The target is the flagellar protein FliJ from Thioalkalivibrio sp.

Target sequence: MTRSKRMQPVARVAENRQQDAARTLGERQRALEEQLRRLEQLTEYRGDYASRFEDGAEWIGLNVRDYRLFLSRLNEAIEEQAARVERARAELEKSHGRWTECRVRQDAVGKAMDRFEEEERLEEKRRDQAENDEFGQRGGPPRR

Starting nanobody, numbered sequentially along the chain: EVQLVESGGGLVQAGGSLRLSCVASGITVSDNLIAWYRQPPGNERDWVATILQSVIDYADSVKGRFTVSRDNAKNTLYLQMNSLEPEDTATYYCWDMKRDIWGQGTLVTVSS

In silico complex, binder last:
């Protein structure tokens, strides 16, 4: 069994690990996007909510106390959501690093396999030439 | 077009429970500030509860007895009403703040 054939299981593992890392990276990107979307929504609604009340357009059945209480809870939720964004950002950064490590390893394995295959091809060529030279030197015309 | 459709109202004895539904179309309930209001007979609409994402707030008169929840797969907002009192008798509406759209309402009657 050639070195390149013995290397194939290693390459398969490296490829699988790169694919797993890429999948995790994608999942973390989508999670961050979702957390950012939620933060943007809360912030937008806070502005709309405050603007409607301050412009003198009173909400049906909503007094100043209820307005201020909800606004306070909304501010707390924005702080919590901002923290969730930062945690998702940290997880994405970790996943990106893992993905980079797996990509570098996959590239290294692939280059090693390419080198082994080229060396094996050249060794086969040298062996074939030596065999032809040996037969040419030892051979003679058949009789008859 | 955006529509809100309330359902689940009916006649219930004091101390009983009901669950109201608000089914939305044209908007996603999880992306919007939606509120429950109620209009007792002969009175103006009163605020009951508001939900935006994870932020939920209740009027003092219903706190501890009413609970808002969502089913995002059905695009539906729920109002679970427990320990109902005759004073809870009203037509209940859901309201989309951004578009100022109301549902048609569902009547809840609580008898003594």

None of these binders has been made or tested, and all structures and effects on binding are computed predictions.

## Round 1: Positions 32, 50, 55 and 56

N32L+T50Q+V55D+I56R is predicted to be highly detrimental to binding relative to the starting design. In that design, the binder's Asn32 hydrogen-bonds to target Tyr45, Thr50 and Val55 rest against target Phe70, and Ile56 hydrogen-bonds through its backbone to target Arg73. The variant has no reliable pose. Polar groups beside Phe70 may be costly, but no single edit can be blamed.

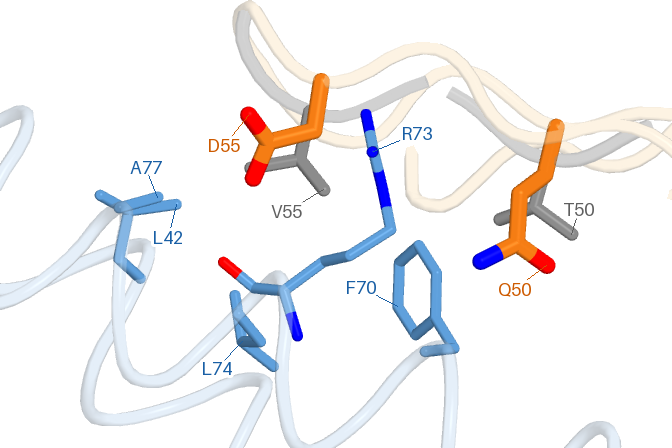
V55D and T50Q overlaid on the earlier pose near target Phe70 and Arg73, with old side chains gray, new ones orange and target residues blue. Dashes in these pictures mark polar contacts in a single prediction; the text goes by what most predictions agree on, which may be fewer bonds.

## Round 2: Position 52

L52I is expected to make the binder much looser than the starting design. Leu52, in the binder's CDR2, lies against target Leu42 and Tyr45, whereas the isoleucine variant cannot be placed with confidence. Both residues are equally large and nonpolar, so shape probably matters here, as isoleucine branches closer to the backbone.

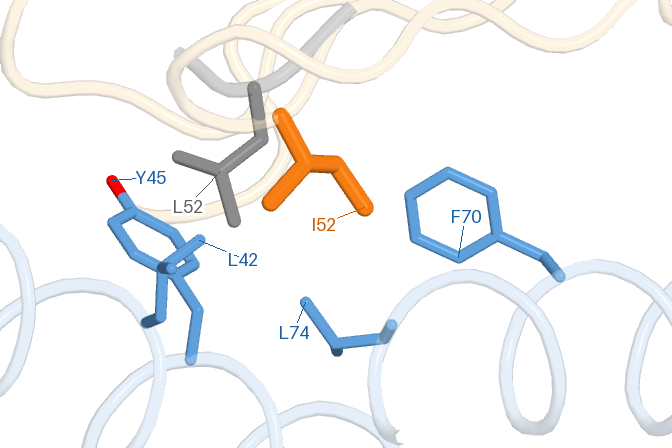
L52I overlaid on the earlier pose, beside target Leu42 and Tyr45.

## Round 3: Positions 33, 50, 53 and 55

Carrying L33I+T50W+Q53L+V55Y, the nanobody is modelled as a weaker binder than the starting design, and its pose is uncertain. Originally, its Leu33, Thr50 and Val55 all meet target Phe70, while its Gln53 hydrogen-bonds to target Gln41 and the backbone of Arg38. Leucine cannot form side-chain hydrogen bonds, and the new aromatic rings may crowd Phe70, although these effects cannot be separated.

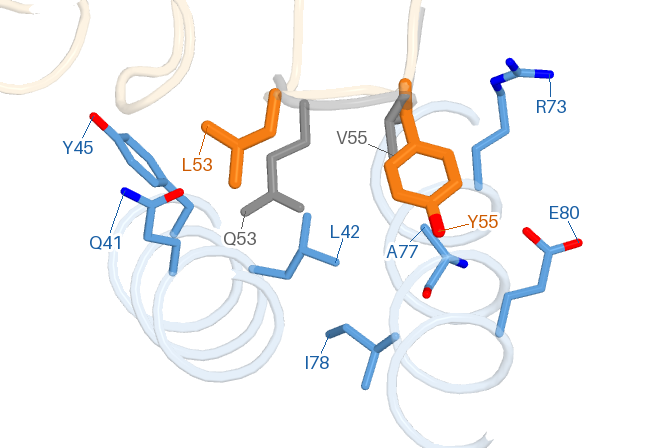
V55Y and Q53L overlaid on the earlier pose, near target Gln41, Leu42 and Arg73.

## Round 4: Position 52

With L52M, predicted binding deteriorates against the starting design. Methionine keeps leucine's contacts with target Leu42 and Tyr45 and also reaches Gln41, but the backbone hydrogen bond from binder Leu33 to Tyr45 disappears. The longer side chain may disturb the neighbouring loop's fit, outweighing the added contact.

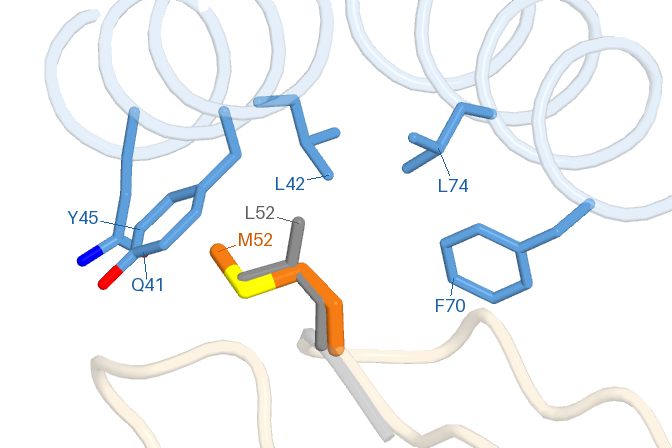
L52M with target Gln41, Leu42 and Tyr45.

## Round 5: Position 56

I56M is predicted to be neutral for binding, and the starting design is retained. The binder's Ile56 hydrogen-bonds to target Arg73 through its backbone, while Met56 only grazes that residue. Neither the bond nor the isoleucine side chain appears essential.

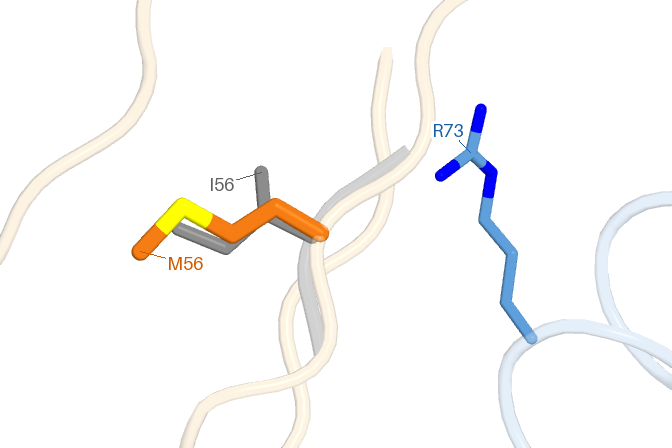
I56M beside target Arg73.

## Round 6: Positions 57, 58, 97 and 98

D57L+Y58L+M97F+K98N is expected to make the binder far looser than the starting design. Before editing, its Asp57 lies against target Phe70 and Arg73, and its Tyr58 has no consistent contact. In CDR3, Met97 sits among target Tyr45, Asp48, Tyr49, Arg52 and Trp59, and both Met97 and Lys98 make backbone hydrogen bonds to Arg52. No dependable pose emerges for the variant, leaving the cause unresolved.

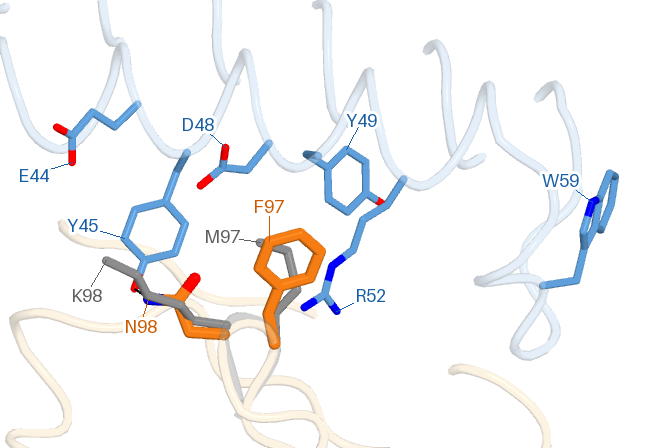
M97F and K98N near target Tyr45, Asp48, Tyr49, Arg52 and Trp59.

## Round 7: Positions 32, 33, 52 and 57

Carrying N32W+L33W+L52A+D57S, the nanobody is predicted to be a weaker binder than the starting design. Its residues 32 and 33 both lose their hydrogen bonds to target Tyr45, and Trp33 touches target Asp48 and Tyr49 in place of Phe70. Binder Ala52 no longer reaches target Leu42, Ser57 gives up target Arg73, and the unedited Met97 loses Tyr45. Together, these changes suggest a poorer fit around Tyr45.

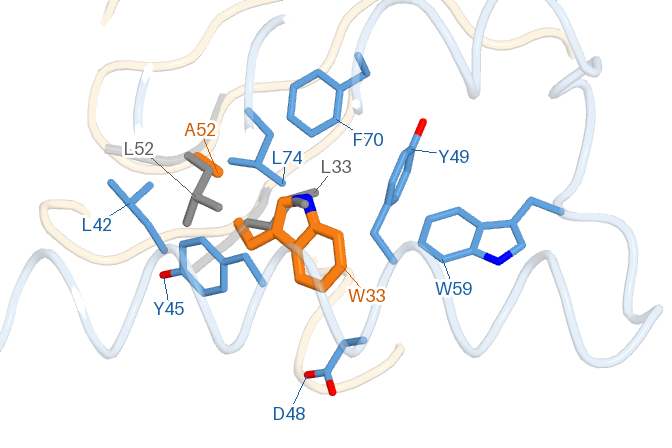
L33W and L52A with target Leu42, Tyr45, Tyr49 and Phe70.

## Round 8: Position 55

With V55H, predicted binding falls far below that of the starting design. The binder's Val55 nestles against target Phe70 and Arg73, but the histidine variant has no convincing pose. As the variants containing aspartate or tyrosine here also fare poorly, the site may prefer a small nonpolar side chain.

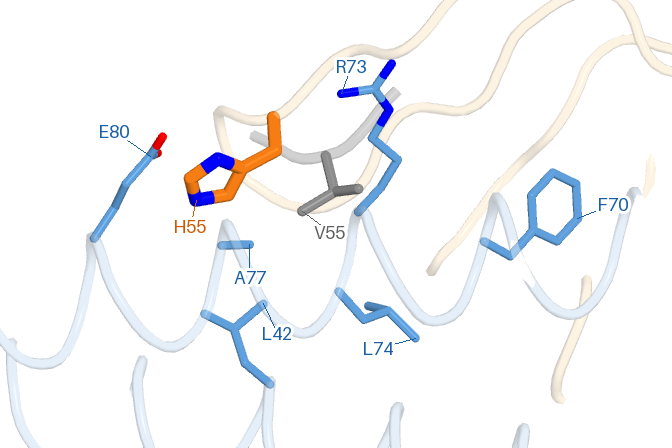
V55H near target Phe70, Arg73 and Leu74.

## Round 9: Position 33

L33I is predicted to be very detrimental to binding relative to the starting design. Leu33, in the binder's CDR1, contacts target Tyr45 and Phe70 and hydrogen-bonds to Tyr45 through its backbone. With isoleucine the pose is unresolved, perhaps because branching at the β-carbon interferes with this arrangement. Why the combination in round 3, which includes this edit, suffers less is unclear.

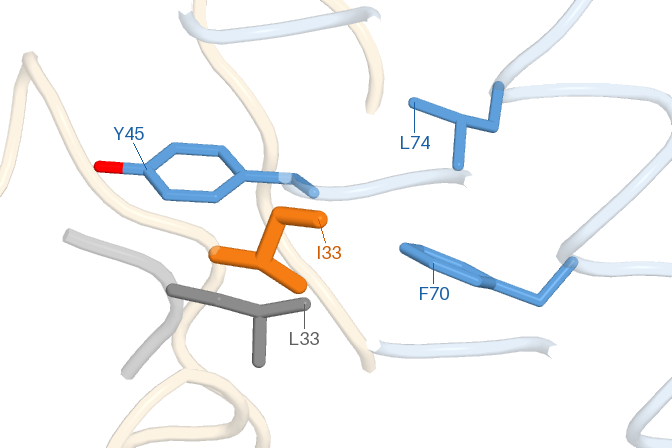
L33I with target Tyr45, Phe70 and Leu74.

## Round 10: Position 33

L33V is expected to make the binder much looser than the starting design, again without a trustworthy pose. Valine shares isoleucine's β-branch and is shorter, so it may struggle to span target Tyr45 and Phe70 as leucine does. Nonpolar character alone seems insufficient here.

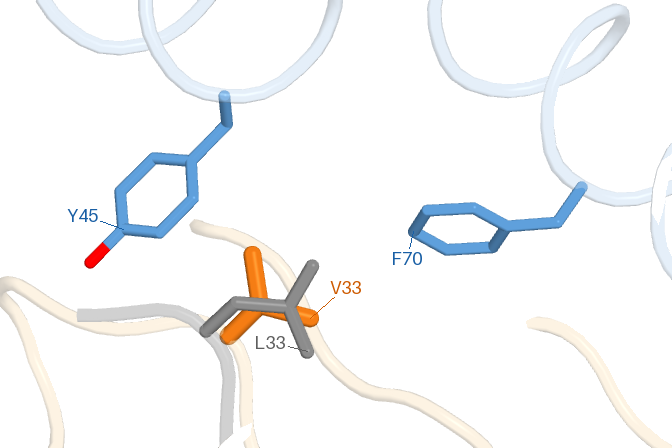
L33V beside target Tyr45 and Phe70.

## Round 11: Position 50

Carrying T50F, the nanobody is modelled as a far weaker binder than the starting design. Its Thr50 already touches target Phe70, and the phenylalanine variant cannot be positioned reliably. Aromatic rings often pair well, but there may be no room for another here, consistent with the variants containing the larger glutamine or tryptophan.

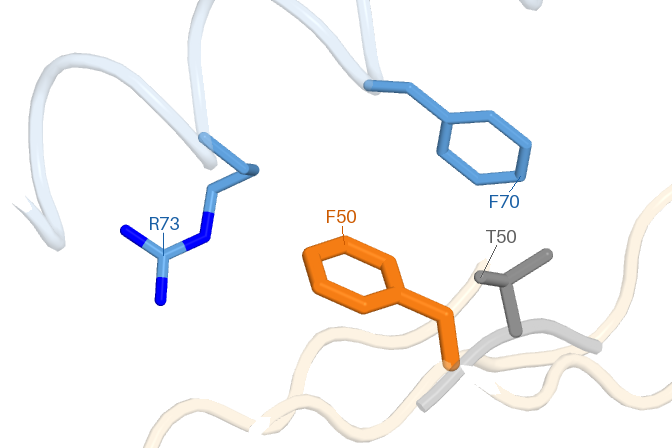
T50F near target Phe70 and Arg73.

## Round 12: Position 31

With D31E, predicted binding holds steady, and the starting design is kept. The binder's Asp31 forms a salt bridge with target Arg37 and hydrogen bonds with target Gln41, whereas the longer glutamate merely rests against Gln41. These polar interactions apparently contribute little overall, possibly because water competes for them.

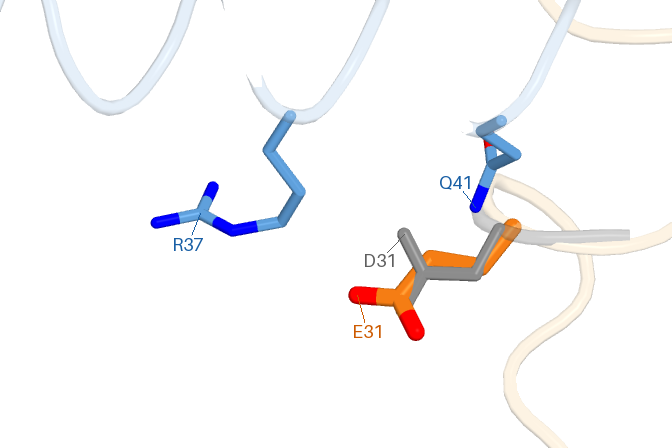
D31E with target Arg37 and Gln41.

## Round 13: Position 98

K98Y is predicted to be strongly detrimental to binding relative to the starting design. The binder's Lys98 makes a backbone hydrogen bond to target Arg52, which tyrosine could in principle preserve, so that contact does not explain why the pose becomes uncertain. Losing a positive charge near target Glu44 and Asp48 is a possible cause.

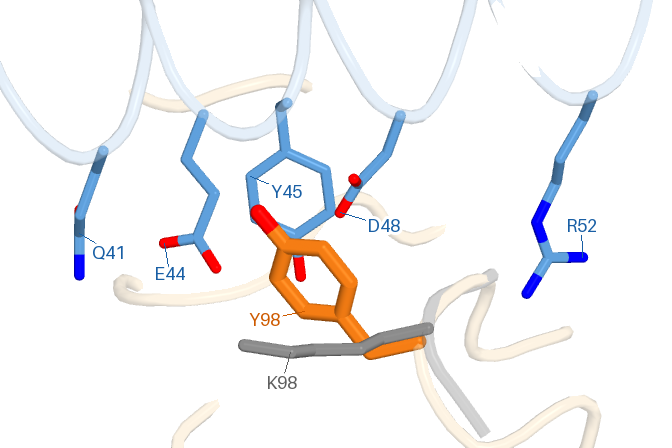
K98Y overlaid on the earlier pose, near target Glu44, Asp48 and Arg52.

## Round 14: Positions 31, 33, 50 and 98

D31N+L33K+T50W+K98W is expected to make the binder far looser than the starting design, and no credible pose is found. The binder loses the charge that pairs with target Arg37 and gains one where Leu33 meets target Tyr45 and Phe70. The bulk at position 50 and the uncharged ring at 98 resemble earlier unfavourable edits, so several causes are plausible.

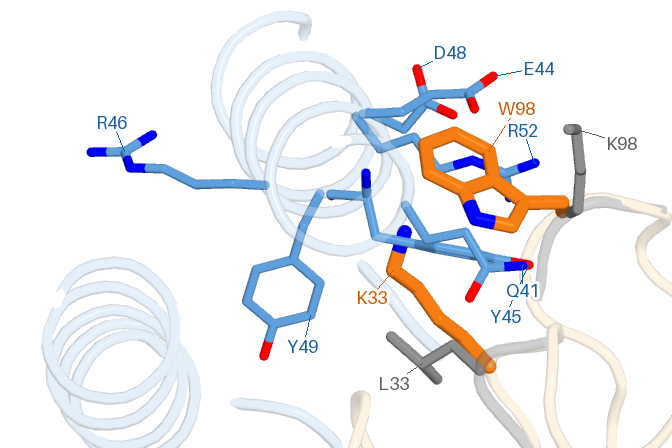
K98W and L33K overlaid on the earlier pose, near target Glu44, Tyr45, Asp48 and Tyr49.

## Round 15: Position 57

Carrying D57T, the nanobody is modelled as a stronger binder than the starting design, and it becomes the best design so far. The original Asp57 lies against target Phe70 and Arg73 without forming a salt bridge, while Thr57 contacts target Leu69 and Phe70. A small, neutral side chain with a methyl group plausibly suits this nonpolar patch better than a carboxylate. The earlier leucine and serine at this position come with other edits and cannot test that idea.

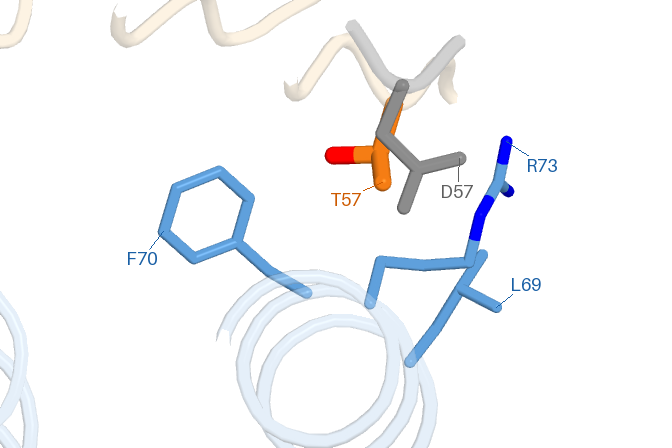
D57T with target Leu69, Phe70 and Arg73.

## Round 16: Positions 31, 33, 97 and 98

With D31L+L33M+M97F+K98R, predicted binding improves over the D57T design, and these edits are carried forward alongside Thr57. In the D57T design, the binder's Lys98 only brushes target Tyr45. Arg98 lies against that ring, forms salt bridges with target Glu44 and Asp48, and hydrogen-bonds to target Gln41. The binder's Phe97 keeps the contacts of Met97 and adds target Trp59, while its Met33 preserves those of Leu33 with target Tyr45, Tyr49 and Phe70.

Binder Leu31 trades aspartate's polar interactions for packing against target Arg37 and Arg38, and binder Gln53 loses its hydrogen bond to Gln41. The new salt bridges and aromatic packing may outweigh these losses, but the gain belongs to the combination.

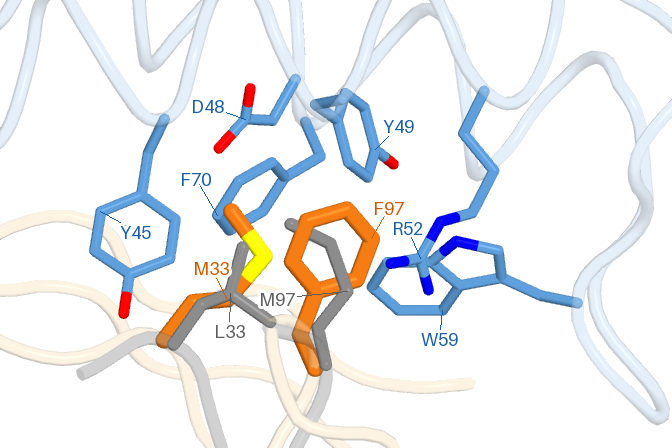
M97F and L33M with target Tyr45, Tyr49, Trp59 and Phe70.

## Round 17: Position 98

R98N is predicted to be severely detrimental to binding relative to the best design so far, that of round 16, and it leaves the pose undetermined. Asparagine is short and neutral, so it cannot reproduce arginine's salt bridges with target Glu44 and Asp48. Every variant lacking a positive charge here fares much worse, which suggests that the charge matters, though this round does not compare arginine with lysine.

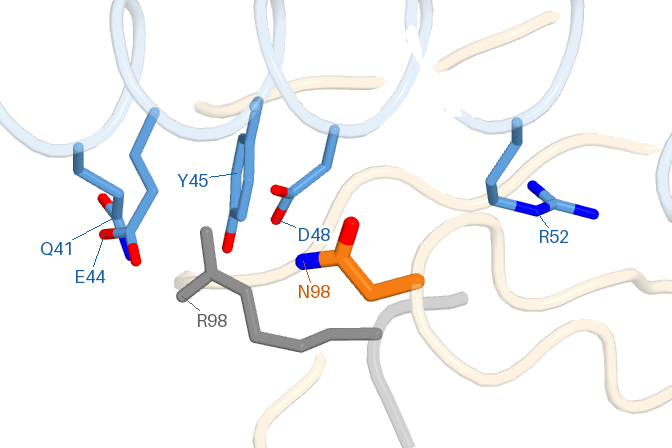
R98N near target Gln41, Glu44, Tyr45 and Asp48.

## Round 18: Position 52

L52N is expected to make the binder much looser than the best design so far, in which its Leu52 sits among target Leu42, Tyr45 and Leu74. The variant has no well-defined pose. Asparagine resembles leucine in outline, but its amide is probably costly to bury here. Taken with the isoleucine, methionine and alanine variants, this suggests that both shape and nonpolar character matter.

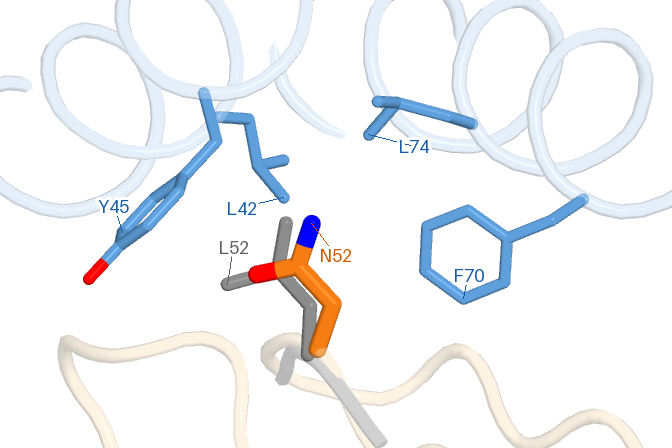
L52N overlaid on the earlier pose, among target Leu42, Tyr45, Phe70 and Leu74.

## The resulting design

The best design overall is that of round 16, which carries D31L+L33M+D57T+M97F+K98R. It has a confidently modelled interface and is predicted to bind far better than the starting nanobody.

Final sequence: EVQLVESGGGLVQAGGSLRLSCVASGITVSLNMIAWYRQPPGNERDWVATILQSVITYADSVKGRFTVSRDNAKNTLYLQMNSLEPEDTATYYCWDFRRDIWGQGTLVTVSS

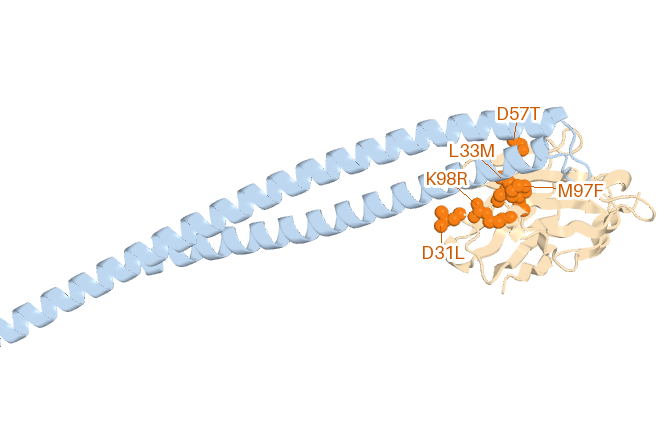
The whole final complex, with the target pale blue, the binder pale orange and side chains that differ from the start as orange spheres.

The predictions favour a binder that fits closely around target Tyr45 and Phe70 and the nearby leucines. On the binder, this means leucine at 52, leucine or methionine at 33, and small side chains such as Thr50, Val55 and Thr57, with Asn32 and the backbone of residue 33 hydrogen-bonding to Tyr45. Position 97 accommodates methionine or phenylalanine against target Tyr45, Tyr49 and Arg52, and position 98 appears to need a long, positively charged side chain near target Glu44 and Asp48. The binder's Tyr37, Trp47, Trp95 and Trp102 cover the target loop from Trp59 to Leu62, although their importance is untested.

Binder positions 31 and 56 seem more tolerant. The predictions disfavour β-branching at 33 or 52, a polar residue at 52, bulky rings at 50 or 55, and loss of the positive charge at 98.